Student: The target is a PARP catalytic domain-containing protein from Otophysi, with this sequence: FIMWAEDDLGPPGVPSLESRSEPAEGKVYRMYHGTSRSAAESIMAHGFSQSADGMLGRGVYLSRDLNKASRYPLNLPENQRVVLRVKVNVGRVKKIDRQGHPLQRSWHDHGYDTAWCPPECGMVPSGLEEDCVWDPNRIQVIDVKPKIQDPYVKI

The starting binder is a nanobody: QVQLQESGGGLVQAGGSLRLSCAASGSISSSDSMGWYRQAPGKEREFVAGIVGDDLTAYADSVKGRFTISRDNAKNTVYLQMNSLKPEDTAVYYCAVRRPLSQFGPFKNPSSMDYWGQGTQVTVSS

Co-folded model of the target and the binder:
Amino acid sequence: FIMWAEDDLGPPGVPSLESRSEPAEGKVYRMYHGTSRSAAESIMAHGFSQSADGMLGRGVYLSRDLNKASRYPLNLPENQRVVLRVKVNVGRVKKIDRQGHPLQRSWHDHGYDTAWCPPECGMVPSGLEEDCVWDPNRIQVIDVKPKIQDPYVKI
Amino acid sequence: QVQLQESGGGLVQAGGSLRLSCAASGSISSSDSMGWYRQAPGKEREFVAGIVGDDLTAYADSVKGRFTISRDNAKNTVYLQMNSLKPEDTAVYYCAVRRPLSQFGPFKNPSSMDYWGQGTQVTVSS
Repeated sequence: FIMWAEDDLGPPGVPSLESRSEPAEGKVYRMYHGTSRSAAESIMAHGFSQSADGMLGRGVYLSRDLNKASRYPLNLPENQRVVLRVKVNVGRVKKIDRQGHPLQRSWHDHGYDTAWCPPECGMVPSGLEEDCVWDPNRIQVIDVKPKIQDPYVKI
Repeated sequence: QVQLQESGGGLVQAGGSLRLSCAASGSISSSDSMGWYRQAPGKEREFVAGIVGDDLTAYADSVKGRFTISRDNAKNTVYLQMNSLKPEDTAVYYCAVRRPLSQFGPFKNPSSMDYWGQGTQVTVSS
């Protein structure tokens, strides 16, 4: 069950960025965050919280890939997951394209606001891109991305 | 340009219920977020409830379980059902709308909202 509504892949004026493209400094992009419904409600009310522990270090983990985001959180069954559609002001971006990259967990200490892991670079088992944003105030929830229900032959 | 008109406020005894409505005129879409805020005398305006899209809702801790936000997109209206009212719920209640492309911030920050109604008084006695 991975079909998505095609009619609204983003609100007007919030561009999406193809997964292989490096985000431009200071631009606002549409991204996705997979989570539980209760966490989504808290995020809308209070904002995001940094993850303390991830491959790219501390920050908020997001993806431009809707299908990747739909797999999170990994510890919940698919039917208990929701996908938040967000906009993100990416600030200064650092590309982290391999395990053991010198700035893999320290990019923020070097003045970057977002770390970007390109697709198929050997860091993420799925091969899909990932973004880690340091400051939760750069992220705004736009809506919950609905899944297309299974098609039926009849009403 | 959006205009918001609240209604349904009034005087009610503690334990009672009220339903607030906020009708929006002008260009409102299902992509806009809507919320309710309140301000008691001498206090800062505070978040009460918000709705994103059709059904993703958030509530302040002080009202969770007692208040329910909902929206009717065909009528461009957002509602706040307030049950089990307490004297501390006494305030002017404001409806607000936020565009998806506007300012950043969570609902708890009133500055994240783009348009505001004029407010409706809710007074809970005893």

Where do they meet?

Tutor: All structures and outcomes here are computed rather than measured, so read every binding effect as a prediction. Numbering runs sequentially along each chain, with no antibody scheme.

The site joins a target helix bearing Met44, Ala45 and His46 to strands bearing Lys87 and Gln140 through Val144. The binder's CDR2 residues Val52, Leu56 and Ala58 gather around target Met44. In CDR3, Leu101, Phe104 and Gly105 meet the strands, while Pro106, Phe107 and Lys108 sit at the helix's end.

Student: Taking that design as the baseline, how does Arg98Leu+Leu101Tyr compare?

Tutor: It probably underperforms the baseline. Binder Arg98 only grazes target Gln140 and Val141, while Leu101 rests against the target's Pro12 to Val14 loop and hydrogen-bonds through its backbone to Lys87. The candidate cannot be placed reliably, so neither mutation can be singled out.

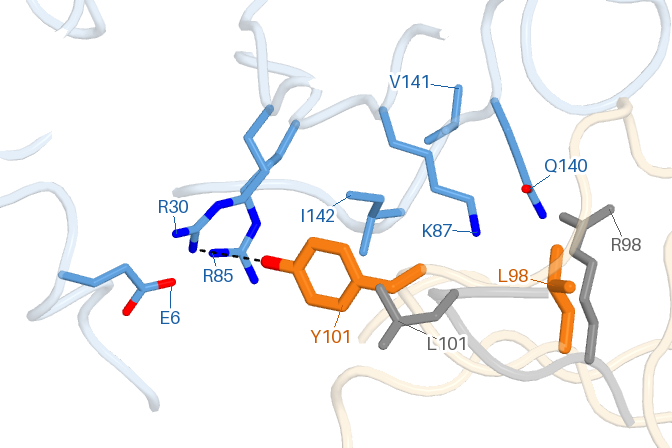
Arg98Leu+Leu101Tyr near target Lys87, Gln140 and Val141, with old side chains gray, new ones orange and target residues blue. Here and below, any dashes link polar atoms that lie close in one sampled model; the text follows the consensus of the predictions, so the two can differ.

Student: How would you describe the impact of Gly105Arg on binding?

Tutor: Strongly negative, the predictions say. The backbone of binder Gly105 hydrogen-bonds to target Gln140, and with arginine no dependable binding arrangement emerges. Having no side chain may be what lets glycine approach this strand so closely.

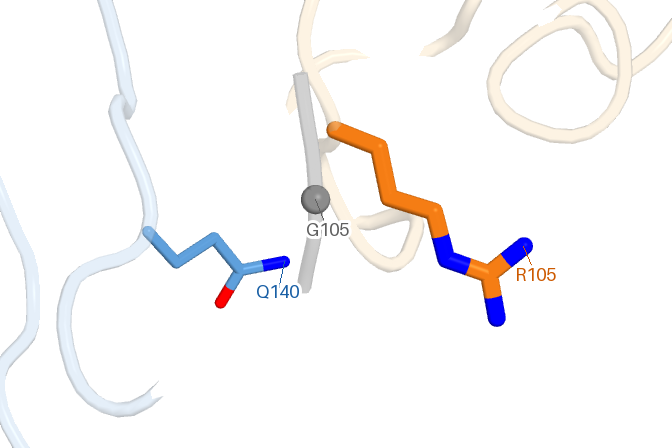
Gly105Arg beside target Gln140.

Student: Could Val52Tyr+Ala58Arg give the binder a tighter hold?

Tutor: No, a much looser hold is predicted. Both original residues touch target Met44, with the valine also reaching Asp143 and the alanine Ala45. The candidate's placement is uncertain, but two much larger side chains plausibly crowd the helix.

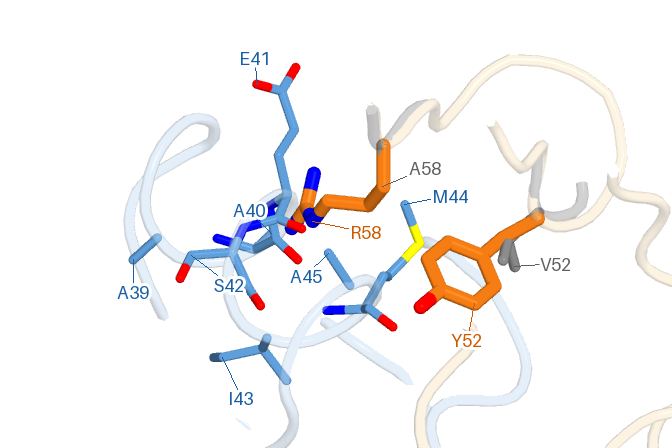
Val52Tyr+Ala58Arg laid onto the earlier design's pose, near target Glu41, Met44 and Ala45.

Student: Evaluate Pro106Phe against the baseline.

Tutor: It probably falls far short. Binder Pro106 nestles against target His46 and Gly47, whereas the phenylalanine version has no trustworthy fit. Proline is compact and restricts the backbone, so the swap could disturb both packing and loop shape.

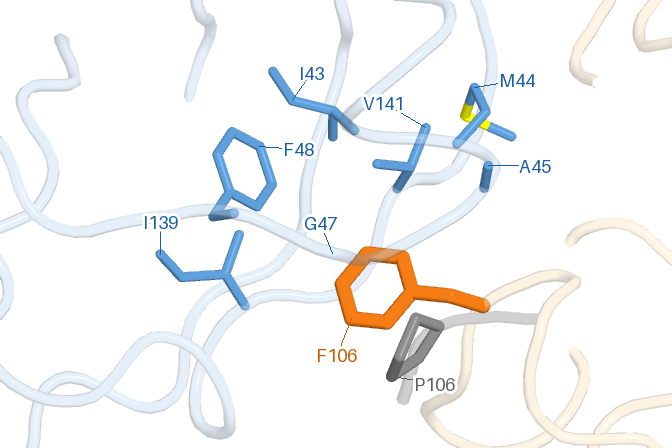
Pro106Phe near target Met44, Ala45, Gly47 and Phe48.

Student: What impact does Leu56Thr+Lys108Tyr have?

Tutor: A very negative one, by prediction. Binder Leu56 contacts target Met44 and Val144, and binder Lys108 lies against target His46 with a backbone hydrogen bond to Ala45. The new contacts are unresolved. Threonine offers less hydrophobic surface, though either mutation could be responsible.

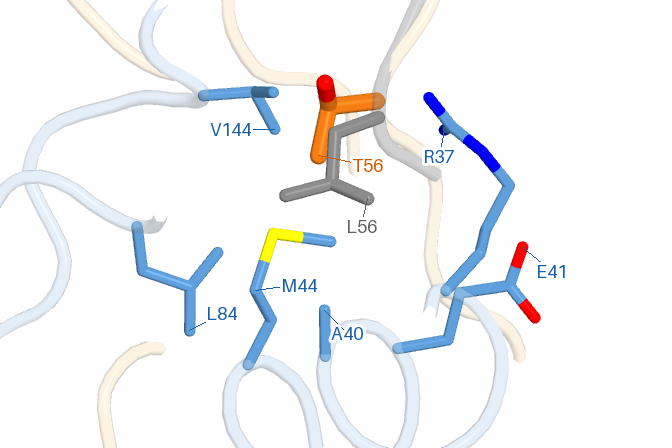
Leu56Thr laid onto the earlier design's pose, near target Ala40, Met44 and Val144.

Student: Could Leu56Lys+Phe104Tyr tighten the hold?

Tutor: No, expect a far looser one, with no settled placement. Lysine brings charge to the leucine's hydrophobic spot. Tyrosine adds a hydroxyl to a ring lying among target Val28, Lys87, Val88, Arg138 and Gln140. Either polar group might be costly to bury.

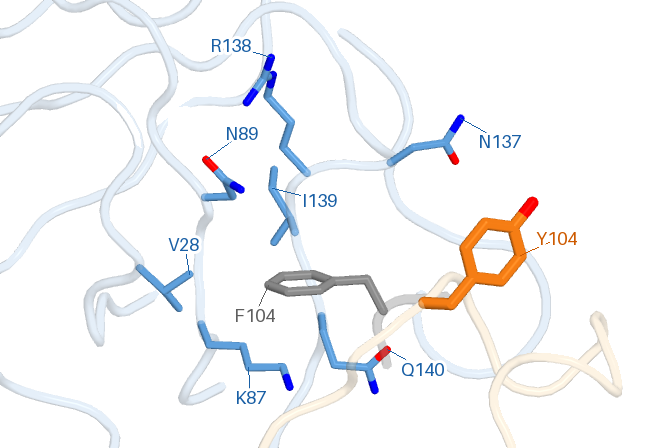
Phe104Tyr laid onto the earlier design's pose, near target Val28, Lys87, Arg138 and Gln140.

Student: How does Gln103Gly+Phe104Trp compare with the baseline?

Tutor: It probably outperforms it, and becomes the new baseline. Binder Gln103 only brushes target Lys87 and Gln140, but Gly103 makes a backbone hydrogen bond to that lysine. The tryptophan keeps contact with target Val28, Lys87 and Gln140, trading Val88 and Arg138 for Ile139. Glycine's flexibility and the broader ring may both help, though their contributions cannot be separated.

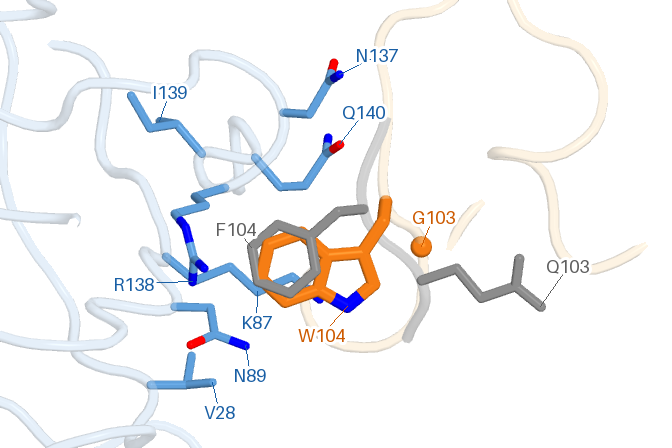
Gln103Gly+Phe104Trp near target Val28, Lys87, Ile139 and Gln140.

Student: How would you describe the effect of Ser33Leu+Leu56Lys?

Tutor: Strongly negative, most likely. Binder Ser33, in CDR1, skims target Ile142, while Leu56 now lies against target Ala40, Met44 and Val144. No reliable complex emerges for the candidate. Added bulk at the first position or charge at the second could explain the drop.

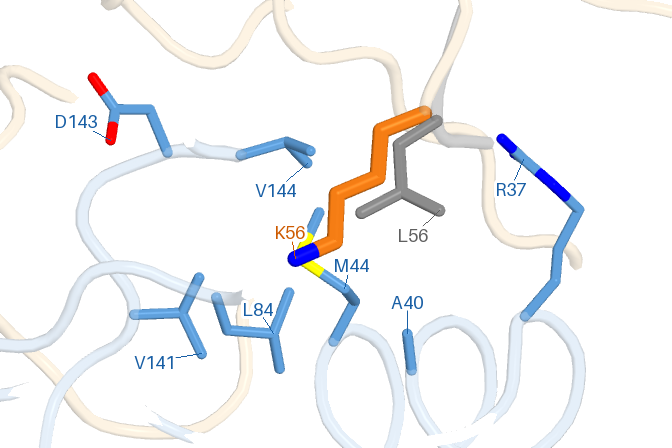
Leu56Lys laid onto the earlier design's pose, near target Arg37, Ala40, Met44 and Val144.

Student: Could Asp54Gly+Pro100Ile give a tighter hold?

Tutor: Yes, a tighter hold is predicted, and both mutations join the baseline. Binder Pro100 scarcely meets target Lys87 and Ile142, whereas isoleucine hydrogen-bonds to the first through its backbone and presses against the second. Binder position 54 goes from no lasting contact to a faint one with target Val144. The clearer contact gain is at 100, but the credit belongs to the pair.

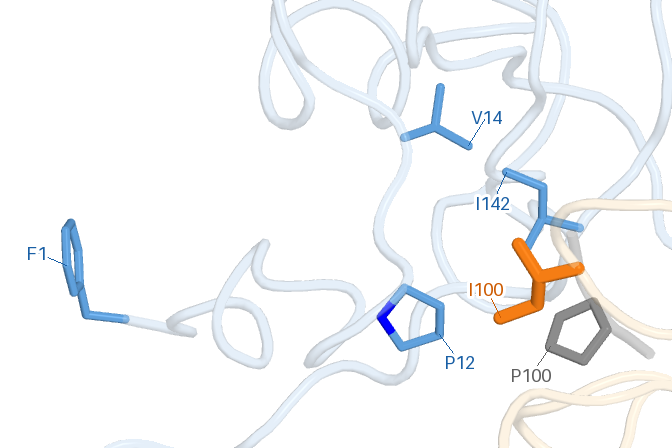
Pro100Ile near target Pro12, Val14 and Ile142.

Student: Evaluate Phe107Trp against this baseline.

Tutor: It probably underperforms. Binder Phe107 leans on target Met44, and their backbones share a hydrogen bond. Tryptophan touches target Met44 and Ala45 but loses that bond. Binder Val52 and Ala58 also lose the methionine, and Gly103 its bond to target Lys87, suggesting that the larger ring shifts the whole fit.

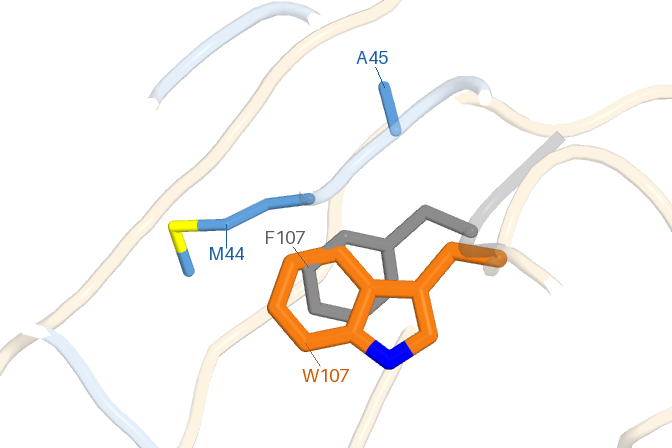
Phe107Trp beside target Met44 and Ala45.

Student: What is the impact of Arg98Met?

Tutor: Negative, most likely. The binder's arginine lightly touches target Gln140 and Val141, and methionine makes no consistent contact. Such faint contacts hardly explain the result, though arginine might support the shape of CDR3.

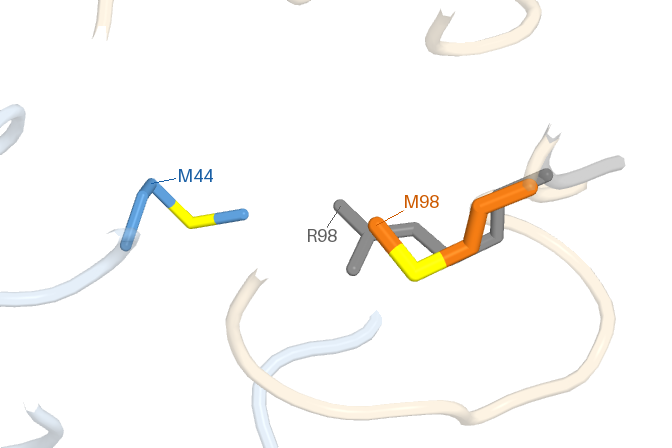
Arg98Met with target Met44, the old binder laid onto the new pose.

Student: Could Ala58Arg+Gly105Tyr strengthen the hold?

Tutor: No, the expected hold is far looser. Binder Ala58 sits against target Glu41 and Met44, and Gly105 still bonds to target Gln140. The candidate has no clear docking position. As with the earlier mutations at these sites, there may be too little room for a large side chain.

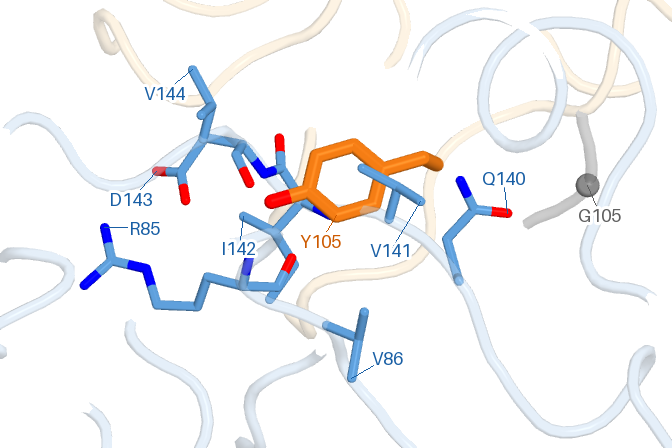
Gly105Tyr laid onto the earlier design's pose, near target Arg85, Gln140, Val141 and Ile142.

Student: How does Ser33Leu alone compare with the baseline?

Tutor: It probably does much worse. The serine's light contact with target Ile142 disappears, and leucine finds no steady partner. Binder Ile100 also loses its bond to target Lys87, and Trp104 loses a contact it makes with target Arg138 in this baseline. Extra bulk in CDR1 may displace CDR3, so this mutation might also account for the earlier Ser33Leu+Leu56Lys result.

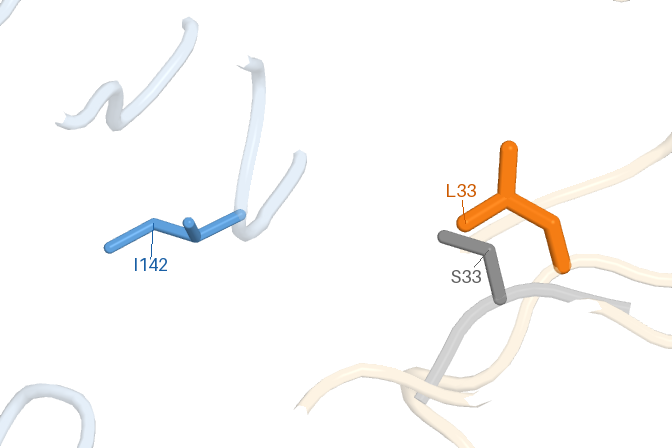
Ser33Leu near target Ile142.

Student: How would you describe the impact of Leu56Ser+Phe107Tyr?

Tutor: Very negative, most likely. Binder Leu56 now spans target Arg37, Ala40, Met44 and Val144, and Phe107 holds the same methionine. The candidate's contacts cannot be read with confidence, but both mutations make the methionine's partners more polar, which plausibly undermines a hydrophobic cluster.

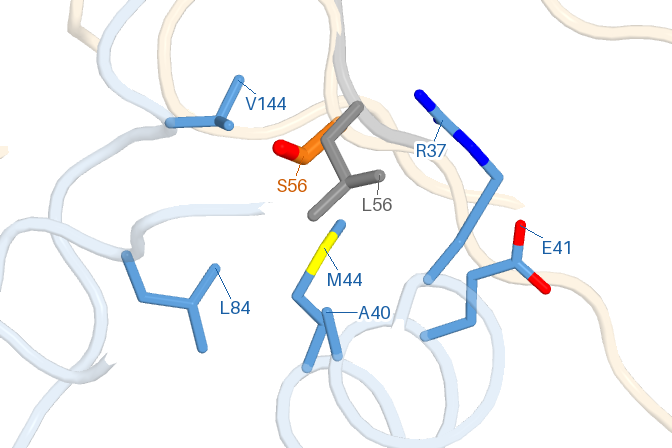
Leu56Ser laid onto the earlier design's pose, near target Arg37, Ala40, Met44 and Val144.

Student: Could Asp55Gly give a tighter hold?

Tutor: Yes, the modelled hold is tighter, and this becomes the baseline. The aspartate only grazes target Val144, and glycine has no stable contact, so direct contacts don't explain the gain. Glycine may ease the CDR2 turn, or shedding a negative charge may suit a region that includes target Asp143.

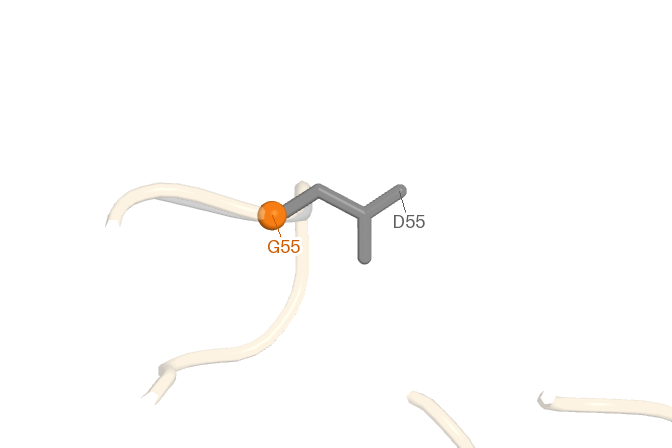
Asp55Gly, with no target residue close enough to be drawn.

Student: Evaluate Leu101Asp+Ser102Asp against that baseline.

Tutor: It probably underperforms. Binder Leu101 rests on target Gly13 and bonds through its backbone to target Lys87. Aspartate loses both interactions, merely brushing target Trp4 and Lys87. Binder position 102 stays at the fringe of that lysine. Neither new charge forms a salt bridge, so apparently nothing repays the loss.

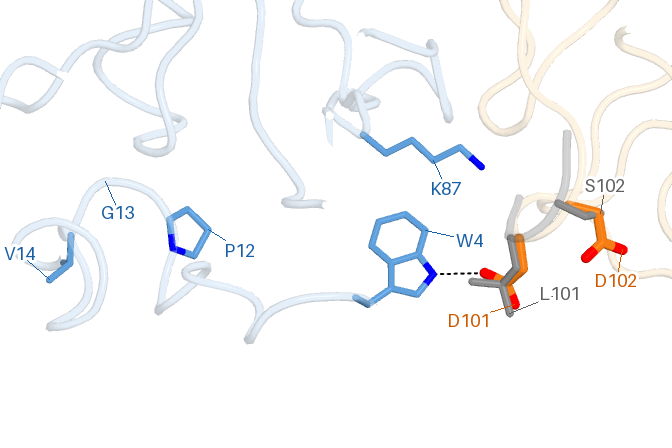
Leu101Asp+Ser102Asp near target Trp4, Gly13 and Lys87.

Student: What impact does Ile100Phe have on binding?

Tutor: Positive, by prediction, so it enters the baseline. Phenylalanine keeps the contact with target Ile142 and the backbone bond to Lys87, and also reaches target Leu9. Elsewhere, binder Ser31 gains a hydrogen bond to target Asp143, and binder Trp104 one to the backbone of target Asn137. The ring seems to bridge two hydrophobic side chains, perhaps settling the neighboring loops.

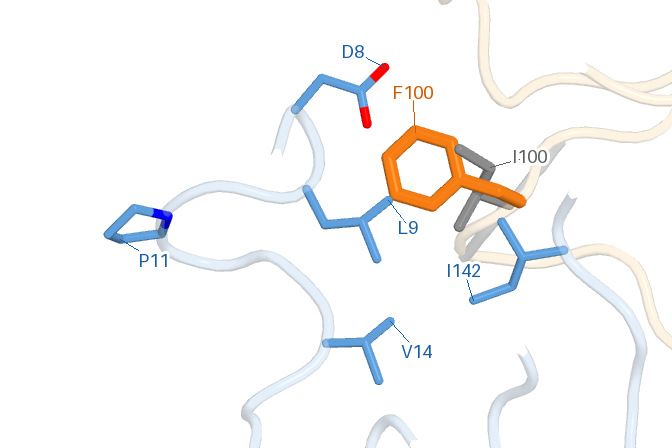
Ile100Phe near target Asp8, Leu9, Val14 and Ile142.

Student: Could Phe100Arg+Trp104Phe tighten the hold?

Tutor: No, a much looser hold is predicted. Arginine still touches target Ile142 and forms a salt bridge with Asp8, but it loses target Leu9 and the Lys87 bond, and approaches the like charge of target Arg85. Binder Phe104 trades target Asn89 for Ile139, and the Asn137 bond for a backbone bond to Gln140. Binder Ser31 also loses its bond to target Asp143. The salt bridge apparently cannot offset the combined losses.

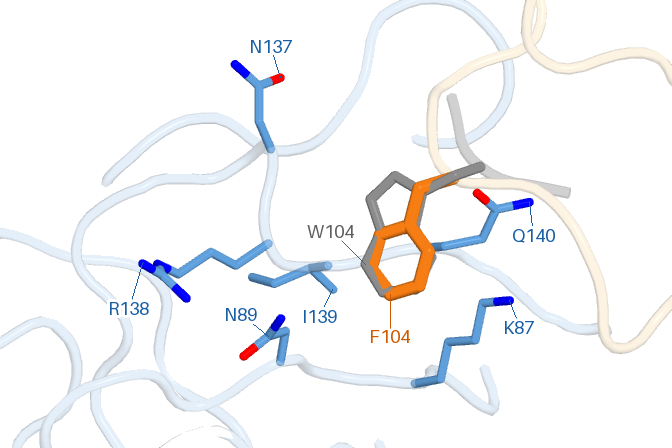
Trp104Phe near target Lys87, Asn89, Asn137, Arg138 and Gln140.

Student: Which design comes out best overall?

Tutor: The one carrying Asp54Gly+Asp55Gly+Pro100Phe+Gln103Gly+Phe104Trp, predicted to bind far better than the start, with a confidently modelled interface. Its sequence is: QVQLQESGGGLVQAGGSLRLSCAASGSISSSDSMGWYRQAPGKEREFVAGIVGGGLTAYADSVKGRFTISRDNAKNTVYLQMNSLKPEDTAVYYCAVRRFLSGWGPFKNPSSMDYWGQGTQVTVSS

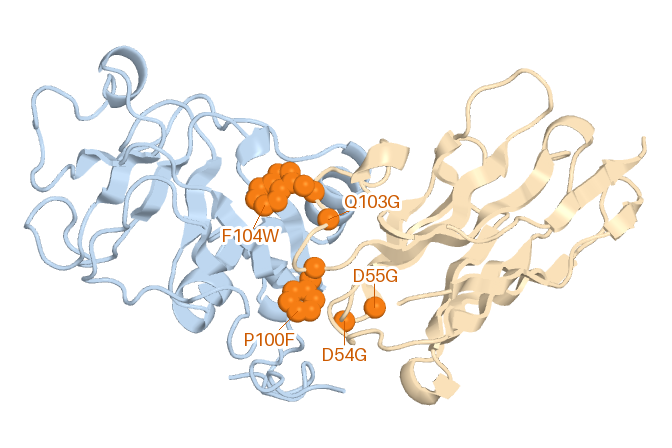
The whole final complex, with the target pale blue, the binder pale orange and side chains that differ from the start as orange spheres.

Student: So what does this target want from a binder?

Tutor: The predictions favor hydrophobic contact on both helix and strands, secured by backbone hydrogen bonds. Around target Met44, that means keeping binder Val52, Leu56, a small Ala58 and Phe107. Along the strands, they favor aromatic rings: binder Phe100 against target Leu9 and Ile142, and binder Trp104 among target Lys87, Asn89, Arg138 and Gln140, although the tryptophan's benefit is never isolated.

The backbones of binder residues 100, 101 and 103 bond to target Lys87, while those of 53, 105, 107 and 108 bond to target Val144, Gln140, Met44 and Ala45, respectively. Glycine suits binder positions 55 and 105, and possibly 54 and 103. Binder Ser30 and Ser31 add a polar edge, both bonding to target Asp8, and the latter also to target Arg85 and Asp143.

The predictions argue against bulk at binder positions 33, 105 and 106, a larger ring at 107, and replacing Arg98 with a hydrophobic residue. Less certainly, since the evidence comes from paired mutations, they also disfavor large residues at 52 and 58, polar or charged ones at 56, and charges at 100 through 102.